# Substitutions in an antibody Fv designed against a CBM6 domain

The target was the CBM6 domain of a putative beta-glucuronidase from Formosa agariphila: VDISAEEGVLTGAAKPSREAHRFKGSGFVDFKGGEGSITWYQENDGEPGDYSIRFRYMHNNHGKLHPMKLYVNDEYVRTIEFEPTGGWEKEWKFVPTIIVLQSGANNIKLETTGESGPFIDELFID

The starting antibody Fv: VH: QVQLVQSGAEVKKPGASVKVSCKAFGYTFTDYGMHWVRQAPGQGLEWVGWIGRSGSRTRYAQKFQGRVTMTRDTSISTAYMELSRLRSDDTAVYYCARFNGGQYLYLDSWGQGTMVTVSS VL: DIQMTQSPSSVSASVGDRVTIACQASQYISSYLNWYQQRPGKAPQLLIYKASTLQSGVPSRFSGSGSGTDFTLTINSLQPEDFATYYCQQQPDLSTTFGGGTKLEIK

Predicted structure:
């Protein structure tokens, strides 16, 4: 399931953007060098348990990892690091991780930690 | 000390089923999923499948779909792999391996292996 | 399915030599590639994850490199205990495949 980041609930400096190439859907989220968050609300029609997820992202800030806190159903899970992808135009990559979802309603949040964030295009839940 | 201890060797006839167990020690069993990997004599490693931390979700390699079932019993910290309709080319050592499912994905501890021999 | 091609299938080398083992993915896998060592009669053991990060307790003579589709494992100053078969594994997701293995024989 592909879920666009810009269609999530955005806080702080996080803003929708279309100013890059090869994003999926209607756009992506740009943190504009500031702090904020993206929250996806997703209904899980399947079993509760472990799900593989991926964040589609892009940045070219050499030497930076733009760590972001990952929350699932309001519980901190881990901090995700985003290695540079080599460009700002079309060089999208994925960061995979494993989370636990419940049946029915879930929320998944990425929140900046003082180093802003990369462009975030979508969350994929497998 | 993380340790995975598997059940003993099995000899089976074609058409039978085998259920291999993997008991976990030295860590919180419910914090980690489990993969199963097999190795036919003189051959390389072949992924069989994965079972998640809760036991409610599984994923199997295509060639085993419909013949393999993975389960776990958290009360005794044990994972299981059952392979049905056995054939001679299922003869292999079967390993369980603990799945590190953080940001980076890898198999950080392996059981000693269980030899399953399928012969008429 | 992502296929992993490992080369060479076997190599003979002397103690003290430098050995390089290659692994190629059929599709882009970023850096989500792991290396395992399997000594004769033993279970595999994790050596390297994320292409280049050594697992705790692995000697520094082991190193990994690569990204995308082409990866290498290098053993500097080969030791007698390094006689084993080495496997690469792609795992950018729950599903995974292994390379065919490289058997390292020490003369």
């Amino acid at each position: 399931v592909d879920i666009s980041a810009e269609e999530g609930v955005l806080t702080g400096a996080a803003k929708p953007s279309r100013e890059a190439h090869r994003f999926k859907g209607s756009g992506f989220v740009d943190f504009k060098g500031g702090e904020g968050s993206i929250t996806w609300y997703q209904e899980n029609d399947g079993e509760p348990g472990d799900y593989s997820i991926r964040f589609r992202y892009m940045h070219n800030n050499h030497g930076k990892l733009h760590p972001m806190k990952l929350y699932v159903n309001d519980e901190y899970v881990r901090t995700i690091e985003f290695e540079p992808t080599g460009g700002w135009e079309k060089e999208w990559k994925f960061v995979p991780t494993i989370i636990v979802l419940q049946s029915g309603a879930n929320n998944i949040k990425l929140e900046t930690t003082g180093e802003s964030g990369p462009f975030i295009d979508e969350l994929f839940i497998d | 000390q993380v340790q995975l201890v598997q059940s003993g060797a099995e000899v089976k006839k074609p058409g039978a089923s085998v259920k291999v167990s993997c008991k976990a020690f030295g860590y919180t069993f419910t914090d980690y999923g489990m993969h199963w990997v097999r190795q036919a004599p003189g051959q390389g490693l072949e992924w069989v499948g994965w079972i998640g931390r809760s036991g409610s979700r599984t994923r199997y390699a295509q060639k085993f779909q419909g013949r393999v079932t993975m389960t776990r019993d958290t009360s005794i910290s044990t994972a299981y792999m059952e392979l049905s309709r056995l054939r001679s080319d299922d003869t292999a050592v079967y390993y369980c391996a603990r799945f590190n499912g953080g940001q980076y994905l890898y198999l950080d501890s392996w059981g000693q292996g269980t030899m399953v021999t399928v012969s008429s | 399915d992502i296929q992993m091609t490992q080369s060479p299938s076997s190599v003979s080398a002397s103690v003290g030599d430098r050995v390089t083992i290659a692994c190629q993915a059929s599709q882009y896998i970023s850096s989500y590639l792991n290396w395992y060592q399997q000594r004769p009669g033993k279970a595999p053991q994790l050596l390297i994850y994320k292409a280049s990060t050594l697992q705790s307790g692995v000697p520094s003579r082991f190193s990994g490199s690569g990204s995308g589709t082409d990866f290498t494992l290098t053993i500097n100053s080969l030791q007698p205990e390094d006689f084993a078969t080495y496997y690469c594994q792609q795992q950018p997701d729950l599903s995974t495949t292994f390379g065919g293995g490289t058997k390292l024989e020490i003369k």

The site was mostly strand surface, where target Phe94, Val95, Pro96 and Ile98 offered a nonpolar patch. It also held the target's acidic Asp50, Glu81, Glu83 and Asp126 and its basic Arg78 and Lys93. At the start, CDR-H2 gathered around target Asp50, CDR-H3 lay against the strands, and the light chain reached target Pro96, Lys93 and Glu83.

Binder residues are labelled heavy or light, with sequential numbering along each chain. All structures and binding outcomes were computed from models rather than measured. Each variant was built on, and compared with, the best design so far, called the current lead.

## Heavy Gly101Pro, heavy Gly102Thr and light Ser95Ile

The predicted effect of these substitutions was to leave binding about as it was. Heavy Pro101 rested against target Ile98, which glycine had only grazed, and heavy Thr102 kept the backbone hydrogen bond to target Thr97. Light position 95 made no lasting contact either way. Heavy Gln103 lost its packing on target Ile80, perhaps offsetting any gain. The starting design remained the current lead.

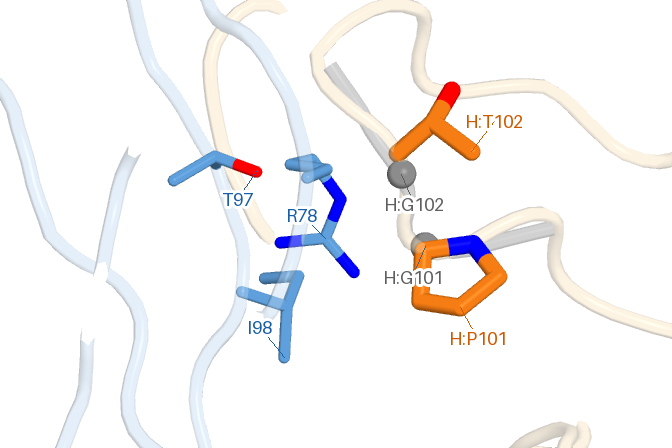
Heavy Gly102Thr and Gly101Pro near target Arg78, Thr97 and Ile98, with old side chains gray, new ones orange and target residues blue. The close-ups each come from a single predicted structure, whose polar contacts are dashed; the text goes by what most predictions agree on, which may be fewer bonds.

## Heavy Ser54Asn, heavy Gly101Pro and light Gln55Tyr

This variant's affinity was estimated to be higher than the current lead's. In CDR-H3, heavy Pro101 again packed against target Ile98, and now its backbone also hydrogen-bonded to target Arg78. Neither heavy Asn54 nor light Tyr55 held a steady contact. Proline may have stiffened the loop while adding nonpolar surface, but the previous variant carried it without benefit, so it cannot take sole credit. All three substitutions were carried forward.

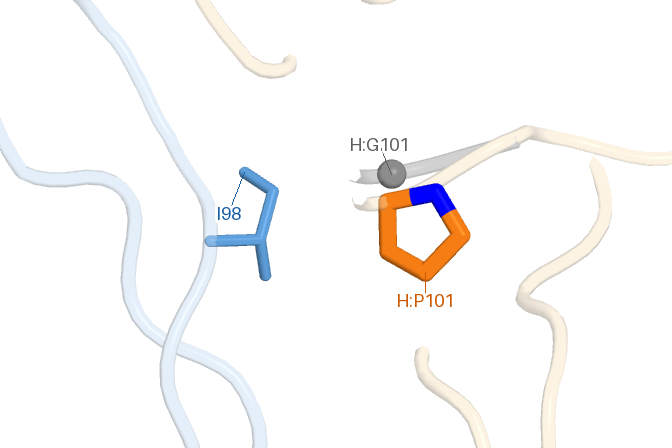
Heavy Gly101Pro beside target Ile98.

## Heavy Arg53Tyr and heavy Arg57Met

Modelling of this pair indicated greatly impaired binding. Heavy Tyr53 reached target Ile98 and Val100 but gave up arginine's salt bridge to target Asp50. Heavy Met57 still lay against target Tyr51 but lost the hydrogen bond to the target Asp50 backbone. Extra packing apparently could not replace polar contacts at this acidic spot.

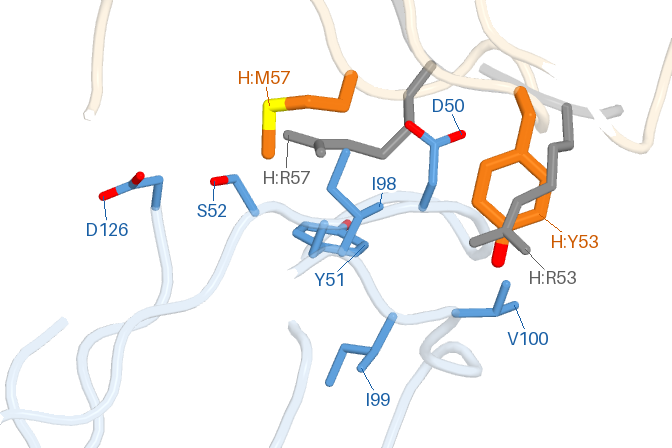
Heavy Arg57Met and Arg53Tyr with target Asp50, Tyr51, Ile98, Val100 and Asp126.

## Heavy Gly52Asp, heavy Gly102Asp and heavy Gln103Glu

Incorporating these three acids was predicted to reduce affinity. Heavy Asp52 put a negative charge beside target Asp50, heavy Asp102 lost the bond to target Thr97, and heavy Glu103 abandoned glutamine's contacts with target Ile80, Glu81 and Val95. The binder shifted, plausibly through repulsion from the target's own carboxylates.

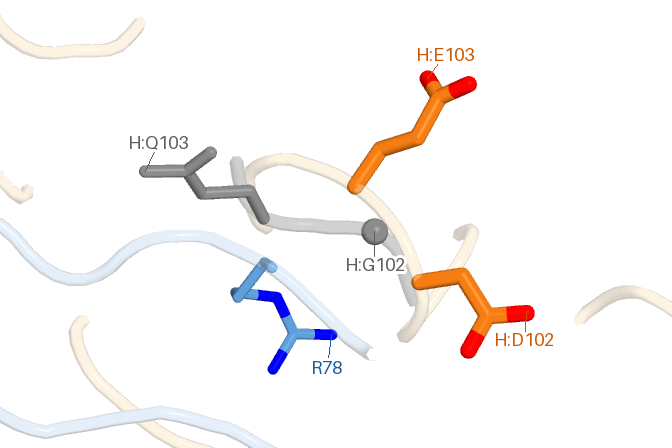
Heavy Gln103Glu and Gly102Asp with target Arg78.

## Light Tyr32His and light Asp93Gln

These substitutions were expected to weaken the complex severely. Light Tyr32 had covered target Phe94 and Pro96 and hydrogen-bonded to the former's backbone; the shorter histidine kept only the proline contact. Light Gln93 also met target Pro96, removing a like-charge pairing with target Asp126 but sacrificing a salt bridge to target Arg54. The binder moved, and either loss could have contributed.

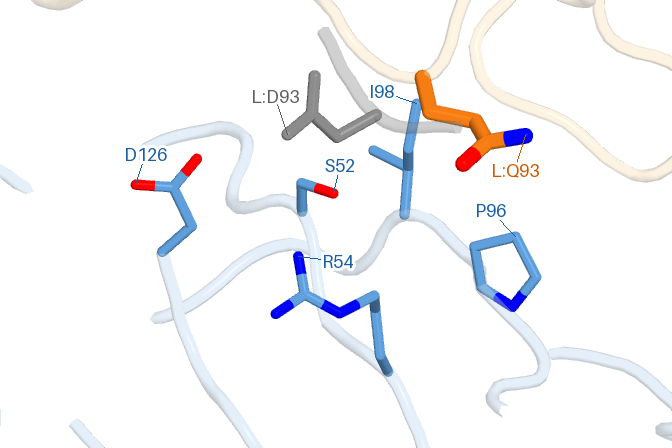
Light Asp93Gln among target Ser52, Arg54, Pro96, Ile98 and Asp126.

## Heavy Pro101Phe, heavy Gln103Asn and light Lys50His

Carrying these changes, the binder was probably impaired in predicted binding. Heavy Phe101 retained packing on target Ile98 without the bond to target Arg78. Heavy Asn103, one methylene shorter than glutamine, no longer engaged target Ile80, Glu81 or Val95, and light His50 lost the salt bridge to target Glu83. Reach and charge may both have mattered.

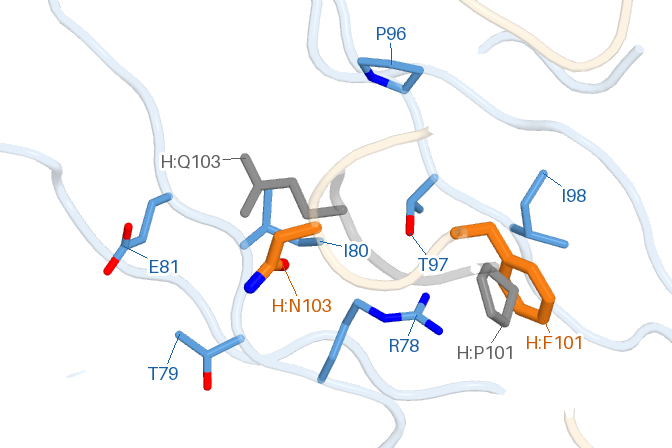
Heavy Gln103Asn and Pro101Phe with target Arg78, Ile80, Glu81 and Ile98.

## Heavy Gly52Lys, heavy Gln103Tyr and light Leu94Val

What these substitutions did to modelled binding was weaken it greatly. The variant could not be placed reliably, so its contacts offered no explanation. Previously, heavy Gly52 had sat close to target Asp50, heavy Gln103 against target Ile80 and Val95, and light Leu94 against target Ser52 and Ile98. Crowding by the larger heavy-chain residues was one possibility.

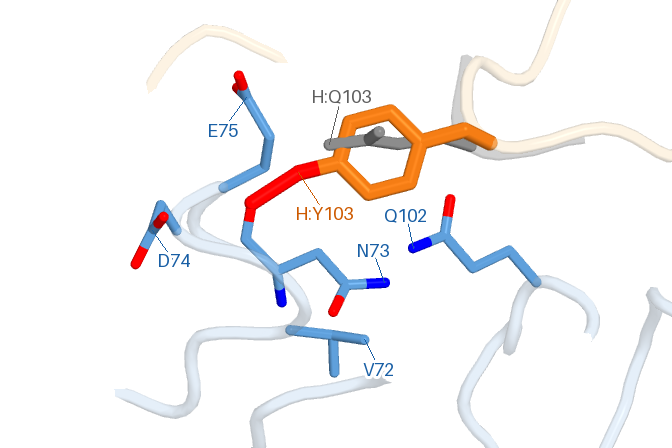
Heavy Gln103Tyr with target Val72, Asn73, Asp74, Glu75 and Gln102.

## Heavy Gly102Ser, light Asp93Asn and light Leu94Asn

Affinity for this variant was estimated to be far below the current lead's. No dependable binding arrangement emerged. The substitutions removed the charge that paired light Asp93 with target Arg54, made light position 94 polar, and added a side chain where heavy Gly102 bonded to target Thr97. Their effects could not be separated.

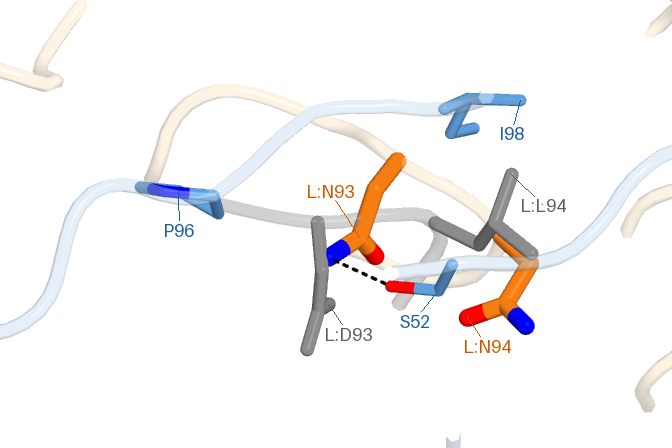
Light Asp93Asn and Leu94Asn with target Ser52, Pro96 and Ile98.

## Light Ser30Asp, light Gln91Met and light Pro92Thr

The prediction for this trio was slightly improved binding. In CDR-L1, light Asp30 exchanged serine's contact with target Phe94 for a salt bridge to target Lys93. Light Thr92 packed on target Phe94 as proline had, and light position 91 still made no steady contact. The new charge pair was a plausible contributor, though never tested alone. All three substitutions joined the current lead.

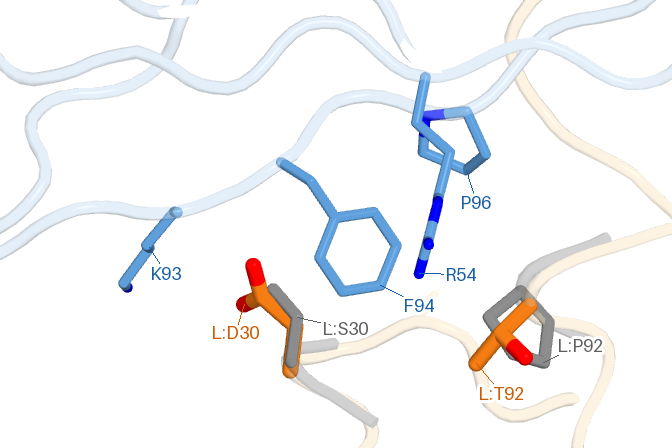
Light Pro92Thr and Ser30Asp near target Arg54, Lys93, Phe94 and Pro96.

## Heavy Pro101Gly, heavy Gln103Glu and light Thr92Ser

Introducing these substitutions lowered computed affinity. Heavy Gly101 formed a backbone-to-backbone hydrogen bond with target Ile98 but lost proline's packing and the bond to target Arg78. Heavy Glu103 still bonded to the target Glu81 backbone, while bringing like charges together. Light Ser92 no longer leaned on target Phe94. Thinner packing and repulsion likely outweighed the new bond.

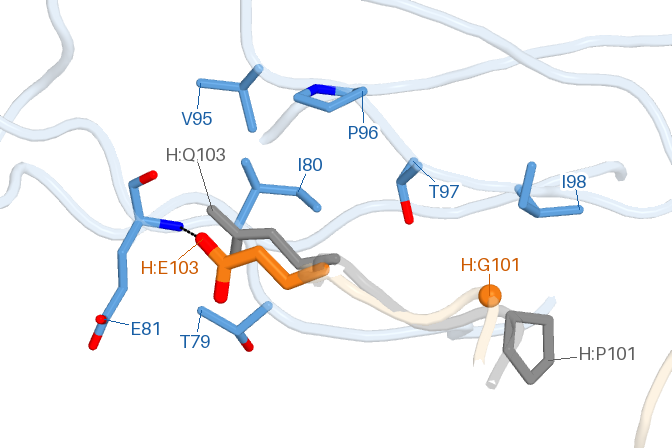
Heavy Gln103Glu and Pro101Gly with target Ile80, Glu81, Val95 and Ile98.

## Heavy Gln103Glu, light Asp30Tyr and light Thr92Ser

This combination was expected to make the complex much weaker. Its geometry was too uncertain to interpret. It shared two substitutions with the preceding variant and also removed the acid paired with target Lys93, which may have compounded their cost.

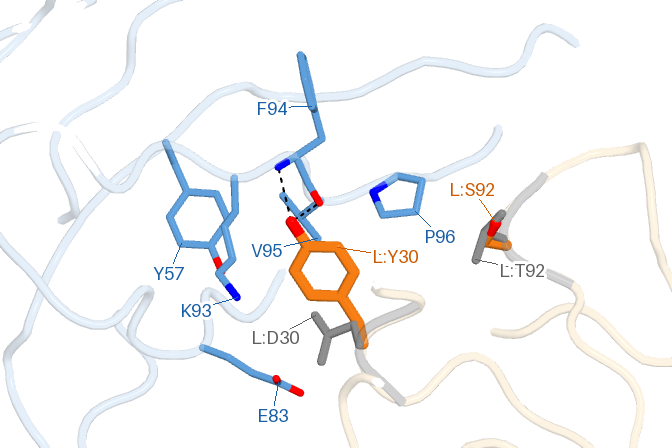
Light Asp30Tyr and Thr92Ser with target Glu83, Lys93, Phe94 and Pro96.

## Light Tyr55Gln and light Leu94Thr

With this pair, the binder was predicted to bind better than the current lead. Light position 55 returned to its original glutamine, still without a stable target contact. In CDR-L3, light Thr94 only brushed target Ser52 and Ile98, where leucine had packed. These contacts did not explain the gain. Both substitutions were carried forward.

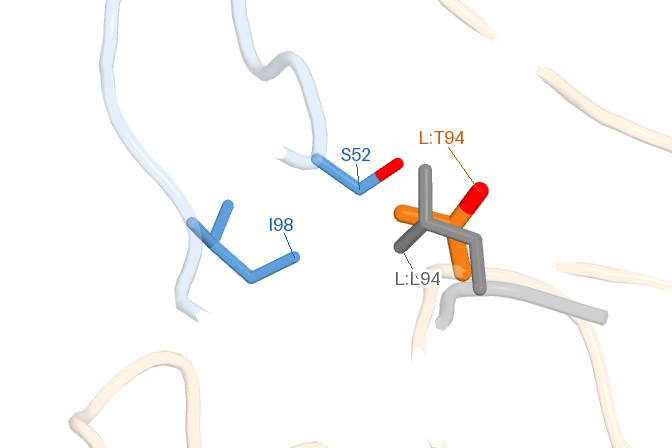
Light Leu94Thr beside target Ser52 and Ile98.

## Heavy Asn54Thr, heavy Arg57His and heavy Gly102Ile

The computed effect of these changes was a sharp weakening of binding, with no trustworthy placement on the target. Heavy Asn54 had made little contact, but heavy Arg57 had lain along target Gly49 and Tyr51 and bonded to the backbone between them. Histidine may have lacked that reach, and isoleucine may have crowded the loop near target Thr97.

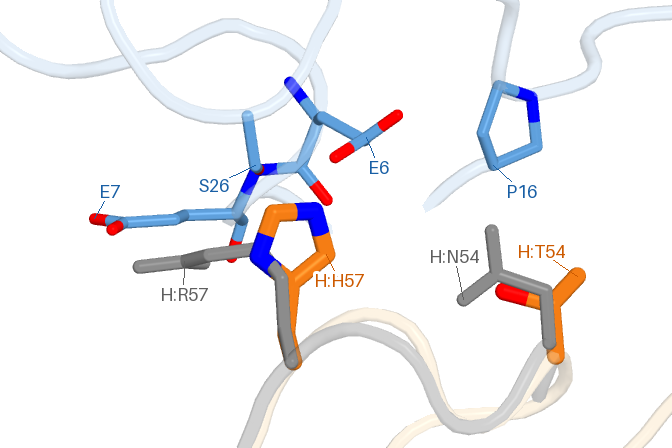
Heavy Arg57His and Asn54Thr with target Glu6, Glu7, Pro16 and Ser26.

## Heavy Arg53Tyr, heavy Ser56Arg and light Lys50Gln

This variant's estimated affinity was much lower than the current lead's. Heavy Arg56 traded serine's hydrogen bond to the target Pro48 backbone for a salt bridge with target Glu47. However, the bridges from heavy Arg53 to target Asp50, light Lys50 to target Glu83, and heavy Arg59 to target Asp126 all disappeared. The new pair seemingly could not compensate.

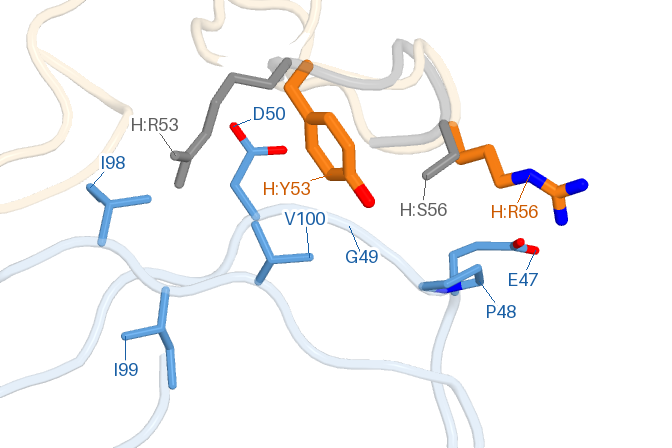
Heavy Arg53Tyr and Ser56Arg near target Glu47, Pro48, Asp50 and Val100.

## Heavy Arg53Tyr and heavy Arg57Met, revisited

Modelling this pair on the updated lead again gave greatly impaired binding, this time without a reliable structure. The repeat supported the inference that at least one of these arginines was important around target Asp50.

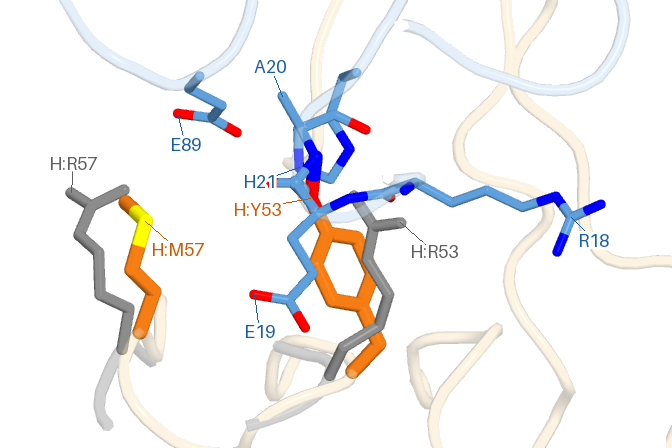
Heavy Arg53Tyr and Arg57Met with target Arg18, Glu19, His21 and Glu89.

## Heavy Pro101Gly, heavy Gln103Glu and light Thr92Ser, revisited

Incorporating this set into the updated lead was predicted to reduce affinity steeply. The binder shifted, and heavy Glu103 left target Ile80, Glu81 and Val95 for target Tyr76 and Arg78. Heavy Gly101 lost its packing on target Ile98, light Ser92 left target Phe94, and even unchanged heavy Arg53 lost its backbone bond to target Asp50. The disturbance thus spread beyond the substituted loops.

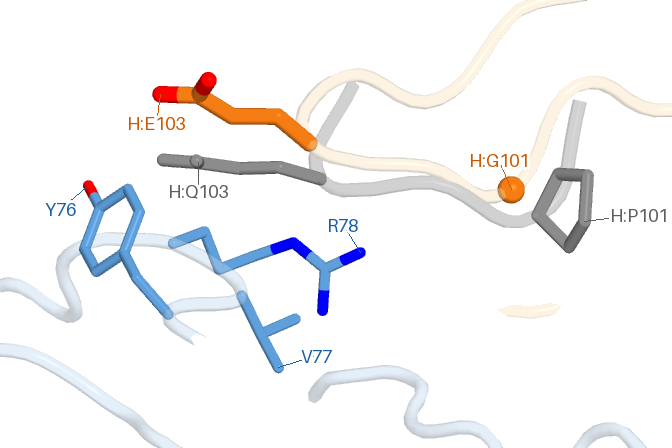
Heavy Gln103Glu and Pro101Gly with target Tyr76, Val77 and Arg78.

## Light Tyr32Val, light Thr92Tyr and light Asp93Leu

These substitutions were expected to destabilize the complex greatly, and no convincing orientation was found. Light Tyr32 and light Thr92 had both met target Phe94, so shrinking one while enlarging the other may have spoiled the fit. Valine also lacked tyrosine's hydrogen-bonding hydroxyl. Removing the acid near target Asp126 did not rescue the combination.

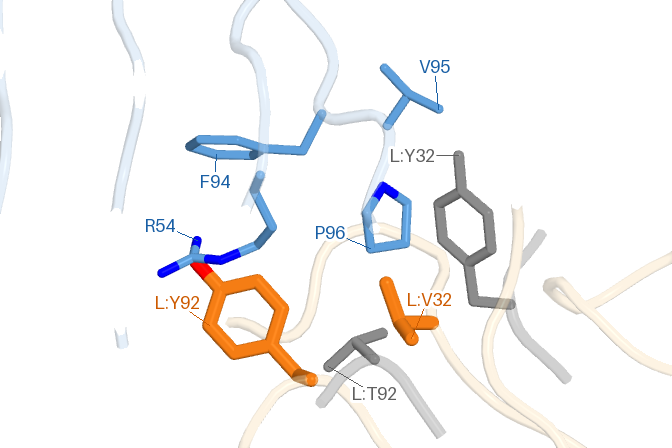
Light Thr92Tyr and Tyr32Val with target Arg54, Phe94, Val95 and Pro96.

## Heavy Gly52Asn, heavy Asn54Ile and heavy Arg57Leu

Bearing these CDR-H2 changes, the binder was far poorer in predicted binding, and its new contacts could not be assigned. Heavy Gly52 and Asn54 had only skimmed the target, whereas heavy Arg57 had bonded to the target Asp50 backbone. A leucine side chain could not supply that bond, though added bulk at the other positions may also have hurt.

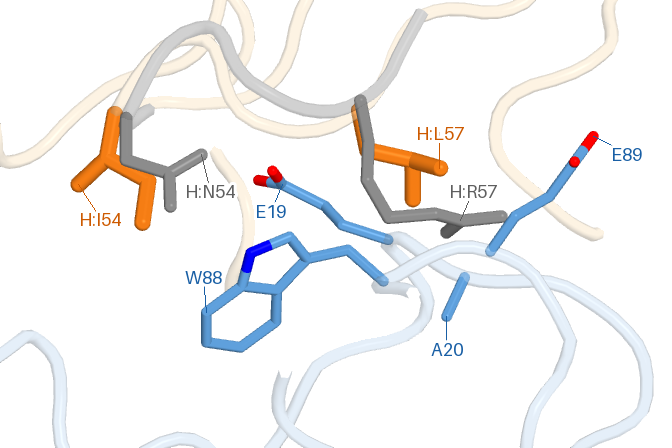
Heavy Arg57Leu and Asn54Ile with target Glu19, Ala20, Trp88 and Glu89.

## Heavy Trp50Asn, heavy Arg57Tyr and heavy Pro101Leu

What this trio did to computed binding was weaken it drastically, leaving the binder's position uncertain. Heavy Trp50 had packed against target Asp50, heavy Arg57 against target Gly49 and Tyr51, and heavy Pro101 against target Ile98. Disturbing both heavy-chain contact loops together may have removed too much support.

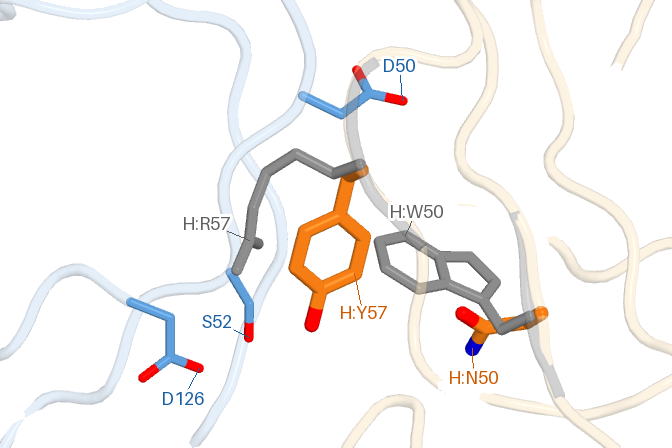
Heavy Arg57Tyr and Trp50Asn with target Asp50, Ser52 and Asp126.

## The resulting design

The best design overall was the lead established by light Tyr55Gln and Leu94Thr: VH: QVQLVQSGAEVKKPGASVKVSCKAFGYTFTDYGMHWVRQAPGQGLEWVGWIGRNGSRTRYAQKFQGRVTMTRDTSISTAYMELSRLRSDDTAVYYCARFNPGQYLYLDSWGQGTMVTVSS VL: DIQMTQSPSSVSASVGDRVTIACQASQYIDSYLNWYQQRPGKAPQLLIYKASTLQSGVPSRFSGSGSGTDFTLTINSLQPEDFATYYCQQMTDTSTTFGGGTKLEIK

It differed from the start by heavy Ser54Asn and Gly101Pro and by light Ser30Asp, Gln91Met, Pro92Thr and Leu94Thr. Its predicted binding was far better than the starting design's, and its interface was modelled with confidence.

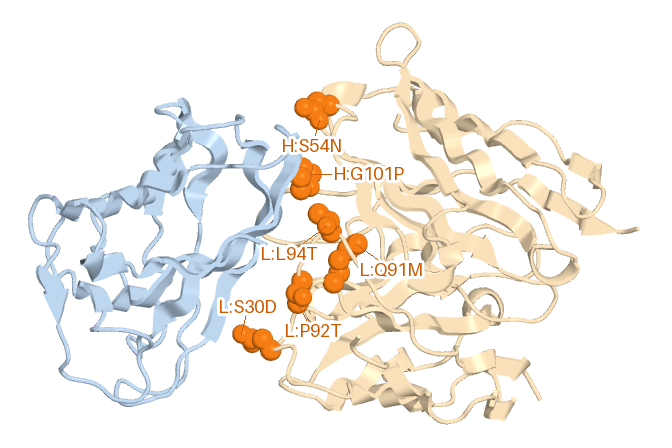
The whole final complex, with the target pale blue, the binder pale orange and side chains that differ from the start as orange spheres.

## What this target wants from a binder

Because substitutions always came in groups, preferences at single positions are inferences. The predictions favored complementary charges: heavy Arg53 facing target Asp50, heavy Arg59 facing target Asp126, light Lys50 facing target Glu83 and, more tentatively, light Asp30 facing target Lys93. They also favored a long hydrogen-bond donor, heavy Arg57, along the target backbone, with heavy Trp50 and Ser56 making supporting contacts.

Over the strands, the favored designs combined close packing with hydrogen bonds involving backbone atoms. Heavy Phe99, Pro101 and Leu105 gathered around target Ile98, and the neutral heavy Gln103 reached target Ile80, Glu81 and Val95. Heavy Gly102 bonded to target Thr97, as did threonine in one tolerated combination. Aromatic light Tyr32 and compact light Thr92 covered target Phe94. Threonine at light position 94 accompanied a gain, although valine and asparagine there appeared in much poorer variants.

The predictions disfavored combinations that placed new acids beside target Asp50 or Glu81, replaced heavy Gln103 or light Tyr32, or exchanged heavy Arg53 or Arg57 for aromatic or nonpolar side chains, even when those made new contacts.